The starting design is an antibody Fv set against a glutaredoxin from Nitrosopumilales.

Target sequence: MEKIIVFVVPAVNGHLKIIQSNLKMNHKIEILTTPSCGNCKVVEAMLDEMNIKYTVIDVTEKPEYLEKYPIFTAPGVVIDDKLVFTGIPKKHELLEKLSA

Starting design: VH: QVQLVQSGAEVKKPGSSVKVSCKASGGSFSSYSFGWVRQAPGQGLEWMGVIMPIFGIADYPQRFQGRVTITADESTATAYMELRSLRSDDTAVYYCARRGPLSRGTAAYDYWGQGTLVTVSS VL: DIQMTQSPSSLSASVGDRVTITCRASDMIYRSLNWYQHKPGEAPKLLIYSASSLQTGVPSRFSGSGSGTDFTLTINNLQPEDFATYYCQQYYSNTSSFGGGTKVEIK

Modelled complex:
Amino acid sequence: MEKIIVFVVPAVNGHLKIIQSNLKMNHKIEILTTPSCGNCKVVEAMLDEMNIKYTVIDVTEKPEYLEKYPIFTAPGVVIDDKLVFTGIPKKHELLEKLSA
Amino acid sequence: QVQLVQSGAEVKKPGSSVKVSCKASGGSFSSYSFGWVRQAPGQGLEWMGVIMPIFGIADYPQRFQGRVTITADESTATAYMELRSLRSDDTAVYYCARRGPLSRGTAAYDYWGQGTLVTVSS
Amino acid sequence: DIQMTQSPSSLSASVGDRVTITCRASDMIYRSLNWYQHKPGEAPKLLIYSASSLQTGVPSRFSGSGSGTDFTLTINNLQPEDFATYYCQQYYSNTSSFGGGTKVEIK
């Protein structure tokens, strides 16, 4: 279950570089949210745009998630049972974590 | 009405520690987060850290890692901030503040203690 | 840690003036910004949360705007009680931070 992501970045020699990543679709992704969280919607939209599956966890309904994954403001991004990001991840950093 | 009442002013010598208390009344304690903010003379507000009392989980800015410990006692509805290895530039007014519940999503400090003056001098 | 830069550090104004205070984040914080008022001998007071939302009990002459990295607090029709120091605060990351403050003084 892999998806190829391609993006273009500047290279040191003045040329454009194409970066191709194999996105692994078998990651377990949980977004720690609160009601009316604008930044959480940004993360969800980012994942939806990349067609990546995820689960939304409302930490006010499931407070045990805060004990295991401490956040003081939403969102939190849990990947394979580890809190990997707090806040909105930069897109390239998220893709790096999801690539083999 | 939510009130945060802090311990009284302290005078400390360099190298010692100070522990300031913040007792909450008029509302729930454990479901909120409590932050600590200080202001040295002629300086701006400086964020020192936060605690989630229900789990005893705290976080600190990098500059205070290792010197500050923030704790809470649910049975007395009291938060504490301990600052160790005091220096003269730690002279400041120290405030505790309560964040609104996480469900509101704003992380704003809407209730503040009266402040505690800590003076560090030889 | 995210750094917050306020400008100006101080300004002089008269009752009735419109004043504008800016705050810049060192990294993208979207709308995760609060504004506080602080007067000597008093605790800070929340004015604006989520960049532009007015806190209950705060006069409508206060307004906040901006998103991303650049934010503005505006005070219309400055009143005698508005002479204070104003601080922005980011809450985007678990480790919050304040701007350096803007002191608004009577001219």

Antibody residues carry the prefix H: (heavy chain) or L: (light chain) and are numbered sequentially along each chain; unprefixed residues belong to the target. CDR-H2, CDR-H3 and CDR-L3 gather around Phe72, in a target loop, and the heavy chain also covers the helix bearing Leu66 and Glu67. The light chain reaches across to Asn39, Ile88 and Lys90.

Every structure and every shift in binding here comes from computation, not experiment. Each variant is made from, and compared with, the best design so far, called the template.

## Isoleucine at L:94

L:Asn94, in CDR-L3, hydrogen-bonds to the backbone of Pro70 and Phe72 and lies against Ile71 and Phe72. What happens with isoleucine in its place?

Prediction: Binding is greatly reduced, and the complex cannot be modelled reliably. Isoleucine has no amide, so it probably leaves the loop's backbone without polar partners.

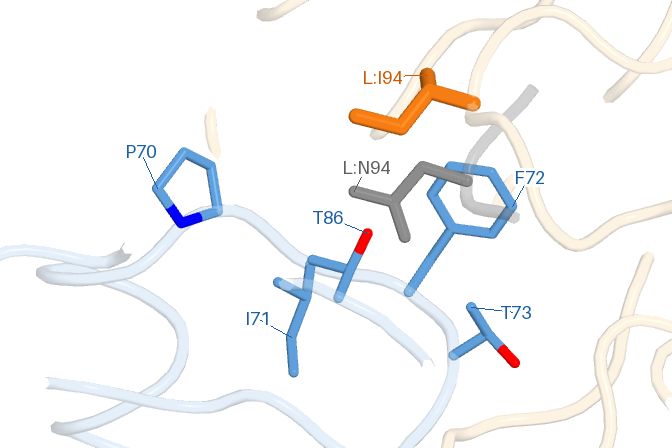
Isoleucine in place of L:Asn94 near Pro70, Ile71 and Phe72, with the old side chain gray, the new one orange and target residues blue. The close-ups each come from a single predicted structure, whose polar contacts are dashed; a bond that most other predictions lack is treated as absent in the text.

## Isoleucine at H:52

H:Met52, in CDR-H2, rests on Leu66 and Phe72. How does isoleucine, another hydrophobic residue, fare here?

Prediction: The variant scores far below the template, with no dependable placement. A stiff, branched side chain may not fit where flexible methionine does.

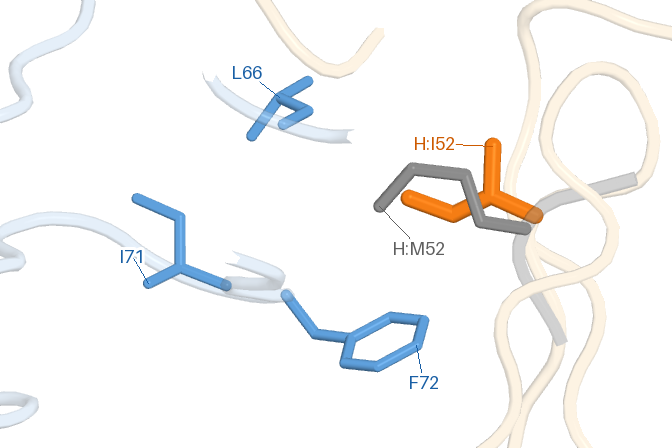
Isoleucine in place of H:Met52, overlaid on the earlier pose beside Leu66 and Phe72.

## Valine at H:33

H:Ser33, in CDR-H1, only grazes Phe72. What does valine in its place do?

Prediction: It outperforms the template in silico and is carried forward. Valine sits against Phe72, and its methyl groups likely suit the ring better than a hydroxyl does. Nearby, H:Leu102 trades Thr34 for Phe72, while H:Arg99 stops packing on the ring but keeps its backbone hydrogen bond.

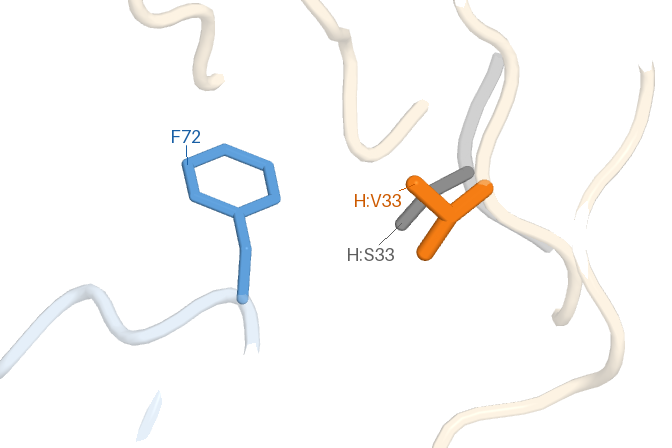
Valine in place of H:Ser33, beside Phe72.

## Lysine at L:32

L:Ser32, in CDR-L1, hydrogen-bonds to Asn39 in a target helix. Can lysine take its place?

Prediction: The change is very harmful, leaving the modelled arrangement uncertain. Lysine can donate hydrogen bonds too, but is probably too long for a gap that serine spans.

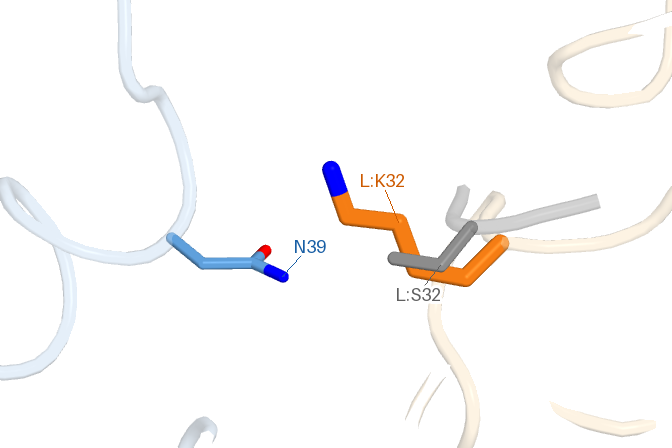
Lysine in place of L:Ser32, near Asn39.

## Leucine at H:55

H:Phe55, in CDR-H2, lies over Leu66 and Glu67. What follows from leucine in its place?

Prediction: This variant underperforms in silico. It yields no trustworthy structure, so the contacts cannot tell us why.

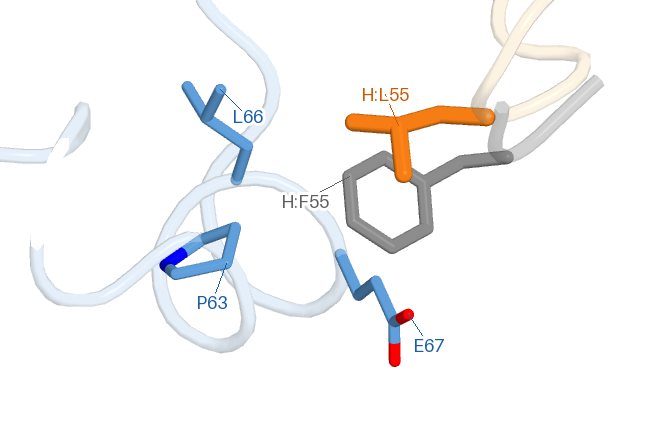
Leucine in place of H:Phe55, near Pro63, Leu66 and Glu67.

## Asparagine at L:30, glutamate at L:31

In CDR-L1, L:Tyr30 leans on Ile88, while L:Arg31 has no consistent target contact. What about asparagine in place of the tyrosine, together with glutamate in place of the arginine?

Prediction: Binding is reduced and the docking is doubtful. Losing the ring over Ile88 could be responsible, as could the charge reversal; neither is tested alone.

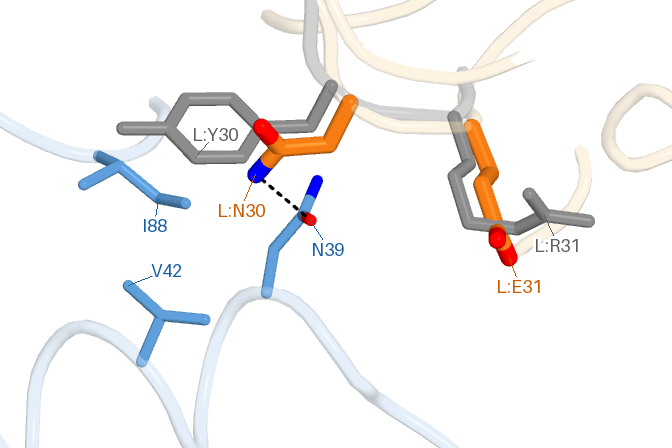
Asparagine and glutamate in place of L:Tyr30 and L:Arg31, near Asn39, Val42 and Ile88.

## Serine at H:59, arginine at H:102

H:Asp59, in CDR-H2, touches Phe72, and H:Leu102, in CDR-H3, touches Leu66 and Phe72. How does the design respond to serine in place of the aspartate and arginine in place of the leucine?

Prediction: It scores well below the template, and no convincing complex emerges. Arginine brings charge to a hydrophobic patch and serine offers Phe72 less surface, so either might be the cause.

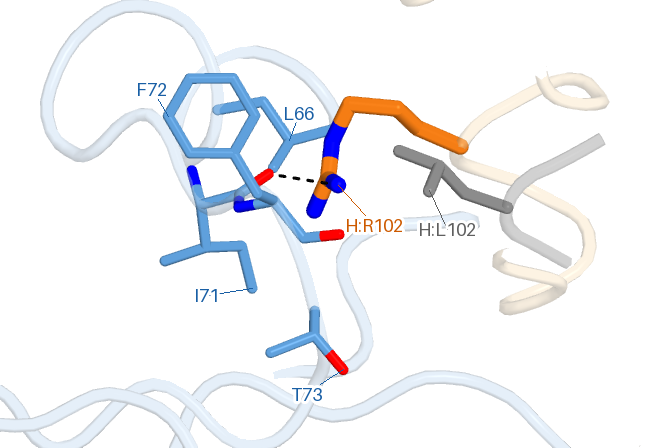
Arginine in place of H:Leu102, near Leu66, Phe72 and Thr73.

## Methionine at H:99, asparagine at L:30

H:Arg99, in CDR-H3, hydrogen-bonds to the Phe72 backbone, and L:Tyr30 contacts Ile88. What if methionine takes the place of the arginine, and asparagine that of the tyrosine?

Prediction: The pair is strongly harmful, with no settled binding mode. Methionine cannot supply arginine's hydrogen bond, a plausible cost, though the missing tyrosine may contribute too.

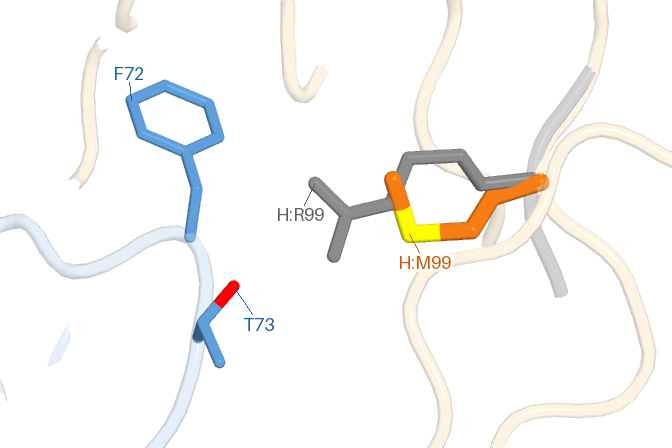
Methionine in place of H:Arg99, overlaid on the earlier pose beside Phe72 and Thr73.

## Phenylalanine at L:27

L:Asp27, in CDR-L1, forms a salt bridge with Lys90. What is the effect of phenylalanine in its place?

Prediction: Binding is sharply reduced, and the model cannot place the antibody with assurance. A neutral ring cannot form the salt bridge, which suggests that this charge pair helps anchor the light chain.

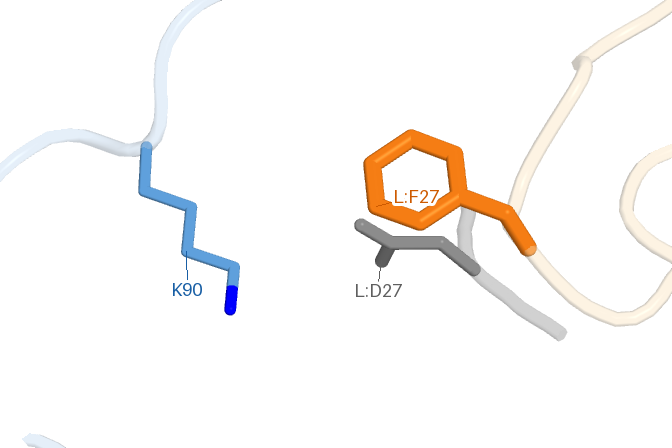
Phenylalanine in place of L:Asp27, near Lys90.

## Proline at H:102

H:Leu102 nestles against Leu66 and Phe72. How does proline in its place compare?

Prediction: It scores below the template. Proline keeps those partners, but H:Met52 loses touch with Leu66. Perhaps the rigid ring reshapes CDR-H3 enough to disturb the neighboring packing.

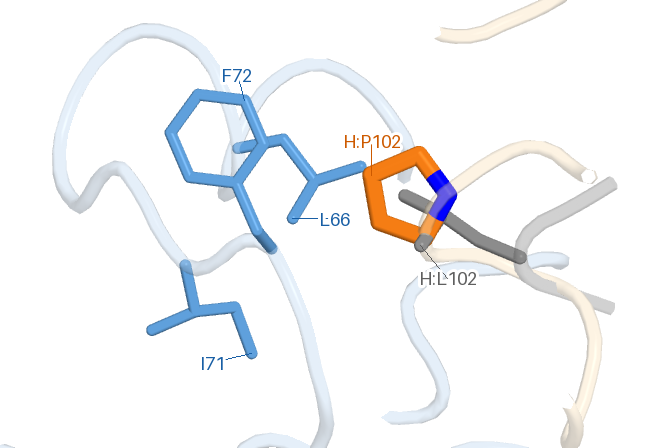
Proline in place of H:Leu102, beside Leu66 and Phe72.

## Leucine at H:52

H:Met52 bridges Leu66 and Phe72. Leucine branches farther from the backbone than isoleucine does, so what happens with leucine in place of the methionine?

Prediction: It underperforms by a wide margin in silico, without a credible fit. Hydrophobicity alone seems insufficient here; methionine's reach and slender shape probably matter.

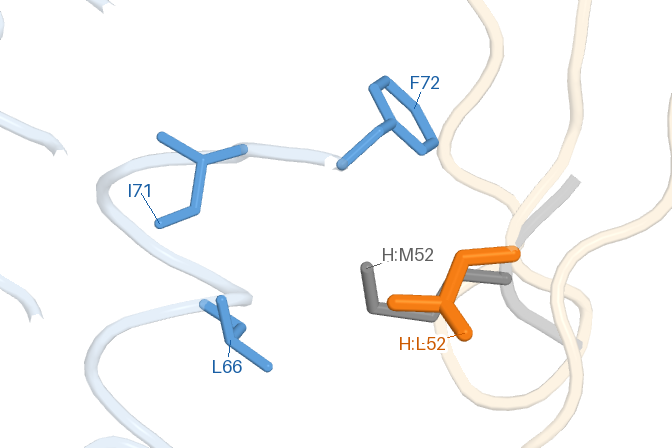
Leucine in place of H:Met52, near Leu66 and Phe72.

## Phenylalanine at L:92

L:Tyr92, in CDR-L3, covers Gly87 and Ile88 and hydrogen-bonds to the Ile88 backbone. What comes of phenylalanine in its place, the same ring without the hydroxyl?

Prediction: Binding is improved, and this variant becomes the template. The hydrogen bond disappears, the ring stays on Gly87 and Ile88, and L:Asn94 gains contact with Thr86. The hydroxyl may have cost more to strip of water than its bond repaid.

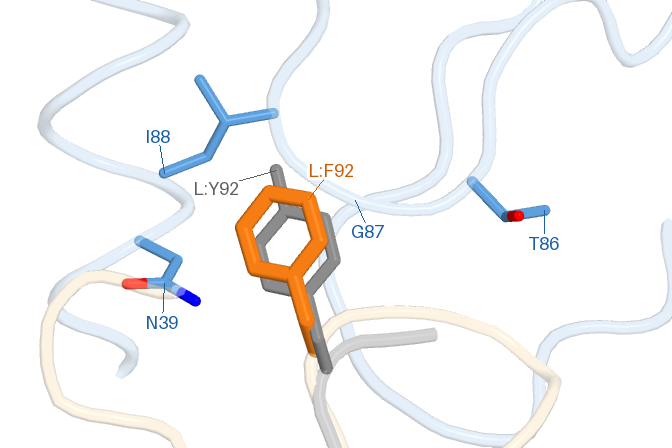
Phenylalanine in place of L:Tyr92, beside Thr86, Gly87 and Ile88.

## Arginine at H:52

H:Met52 still contacts Leu66 and Phe72. How does arginine, also long and flexible, do in its place?

Prediction: The variant falls far below the template, its position on the target unresolved. Arginine has the reach, but likely forces a bulky, charged tip between nonpolar side chains.

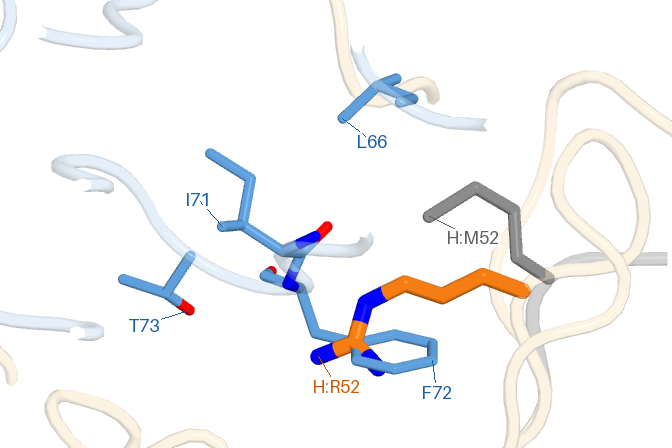
Arginine in place of H:Met52, overlaid on the earlier pose beside Leu66 and Phe72.

## Arginine at H:52, methionine at H:102

H:Met52 meets Leu66 and Phe72, while H:Leu102 now rests on Leu66. What does arginine in place of H:Met52 do when paired with methionine in place of H:Leu102?

Prediction: Binding is again heavily reduced, with no reliable geometry. The arginine had a similar effect alone, so we learn only that the new methionine does not rescue it.

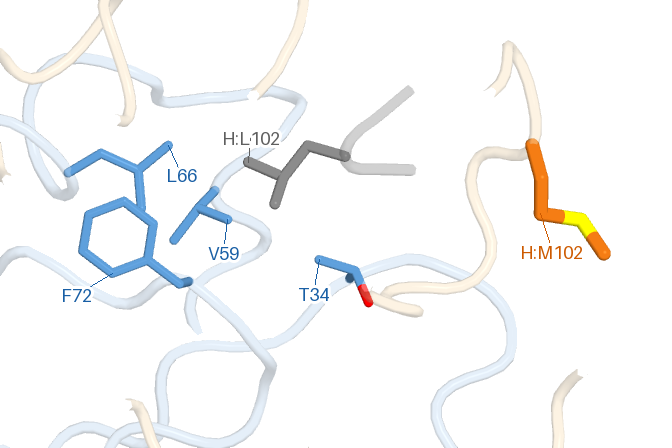
Methionine in place of H:Leu102, overlaid on the earlier pose near Thr34, Val59, Leu66 and Phe72.

## Leucine at H:50

H:Val50, in CDR-H2, sits against Phe72. What about leucine in its place, one carbon larger?

Prediction: The change is severely harmful, and no clear complex results. The pocket around Phe72 may have no room for the extra bulk.

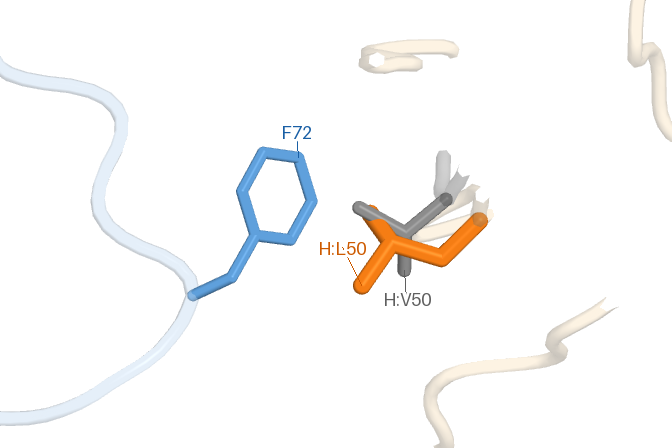
Leucine in place of H:Val50, near Phe72.

## Proline at H:55

H:Phe55 spans Leu66 and Glu67. Where does proline in its place leave the design?

Prediction: Binding is essentially unchanged, and the template keeps phenylalanine. Proline touches Glu67 but not Leu66, and H:Val33 loses Phe72. An aromatic ring is apparently not essential, though the contacts do not explain why proline is tolerated and leucine is not.

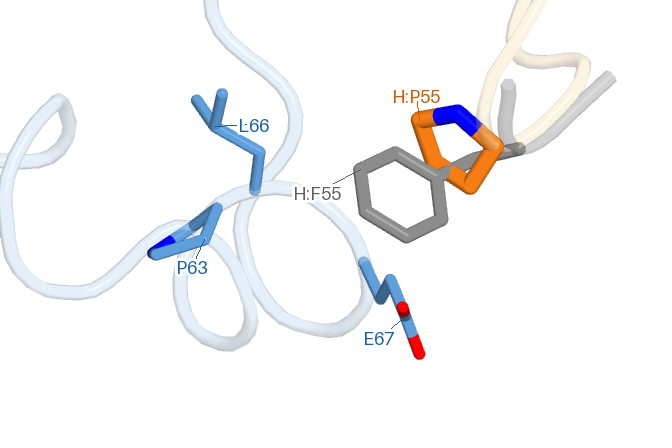
Proline in place of H:Phe55, near Pro63, Leu66 and Glu67.

## Lysine at H:54, asparagine at H:105

H:Ile54, in CDR-H2, makes no lasting target contact, and H:Gly105, in CDR-H3, just brushes Thr34. What happens with lysine in place of the isoleucine and asparagine in place of the glycine?

Prediction: The variant scores above the template, and both changes are kept. Asparagine fits against Thr34 and Ala74 and hydrogen-bonds to the Ala74 backbone, while lysine only skims Pro63. H:Phe55 gains Pro63, and a backbone hydrogen bond between L:Tyr91 and Thr73 is lost. The asparagine's contacts could explain the gain, but neither change is tested separately.

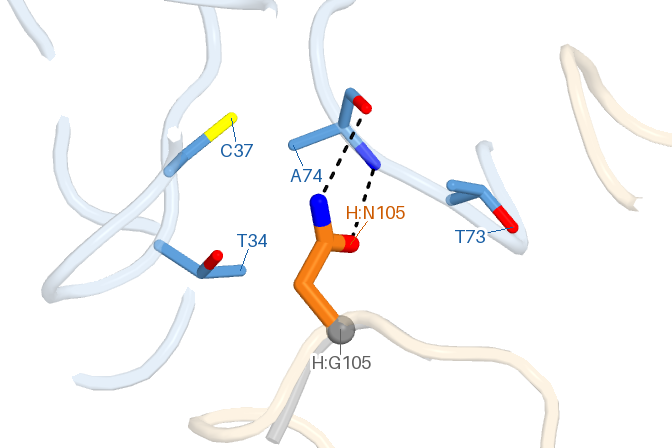
Asparagine in place of H:Gly105, beside Thr34, Cys37, Thr73 and Ala74.

## What this target wants

The best design overall carries H:Val33, H:Lys54, H:Asn105 and L:Phe92. It far outperforms the start in silico, and its interface is modelled with confidence.

Final design: VH: QVQLVQSGAEVKKPGSSVKVSCKASGGSFSSYVFGWVRQAPGQGLEWMGVIMPKFGIADYPQRFQGRVTITADESTATAYMELRSLRSDDTAVYYCARRGPLSRNTAAYDYWGQGTLVTVSS VL: DIQMTQSPSSLSASVGDRVTITCRASDMIYRSLNWYQHKPGEAPKLLIYSASSLQTGVPSRFSGSGSGTDFTLTINNLQPEDFATYYCQQYFSNTSSFGGGTKVEIK

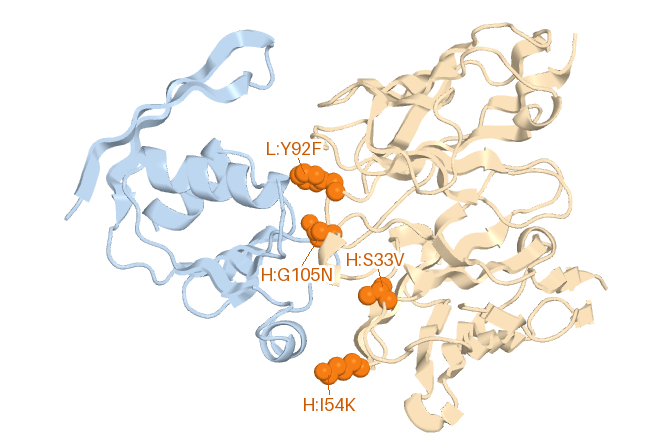
The whole final complex, with the target pale blue, the antibody pale orange and side chains that differ from the start as orange spheres.

The predictions favor a snug, largely nonpolar pocket for Phe72, with valine at H:33 and H:50 and methionine at H:52, which also reaches Leu66. H:Ile57 and H:Asp59 complete the lining, though neither is changed alone. Phenylalanine or proline serves at H:55, leucine is preferred to proline at H:102, and phenylalanine to tyrosine at L:92, over Gly87 and Ile88.

Around that packing, they favor well-placed polar groups: L:Asn94 for the backbone of Pro70 and Phe72, a small L:Ser32 for Asn39, and an acidic L:Asp27 for Lys90. H:Arg99 at the Phe72 backbone, H:Asn105 at the Ala74 backbone and the L:Tyr30 ring on Ile88 also look useful, on the weaker evidence of paired changes.

The predictions argue against extra bulk at H:50, branching or positive charge at H:52, leucine at H:55, a long side chain at L:32, and hydrophobic replacements for L:Asp27 or L:Asn94.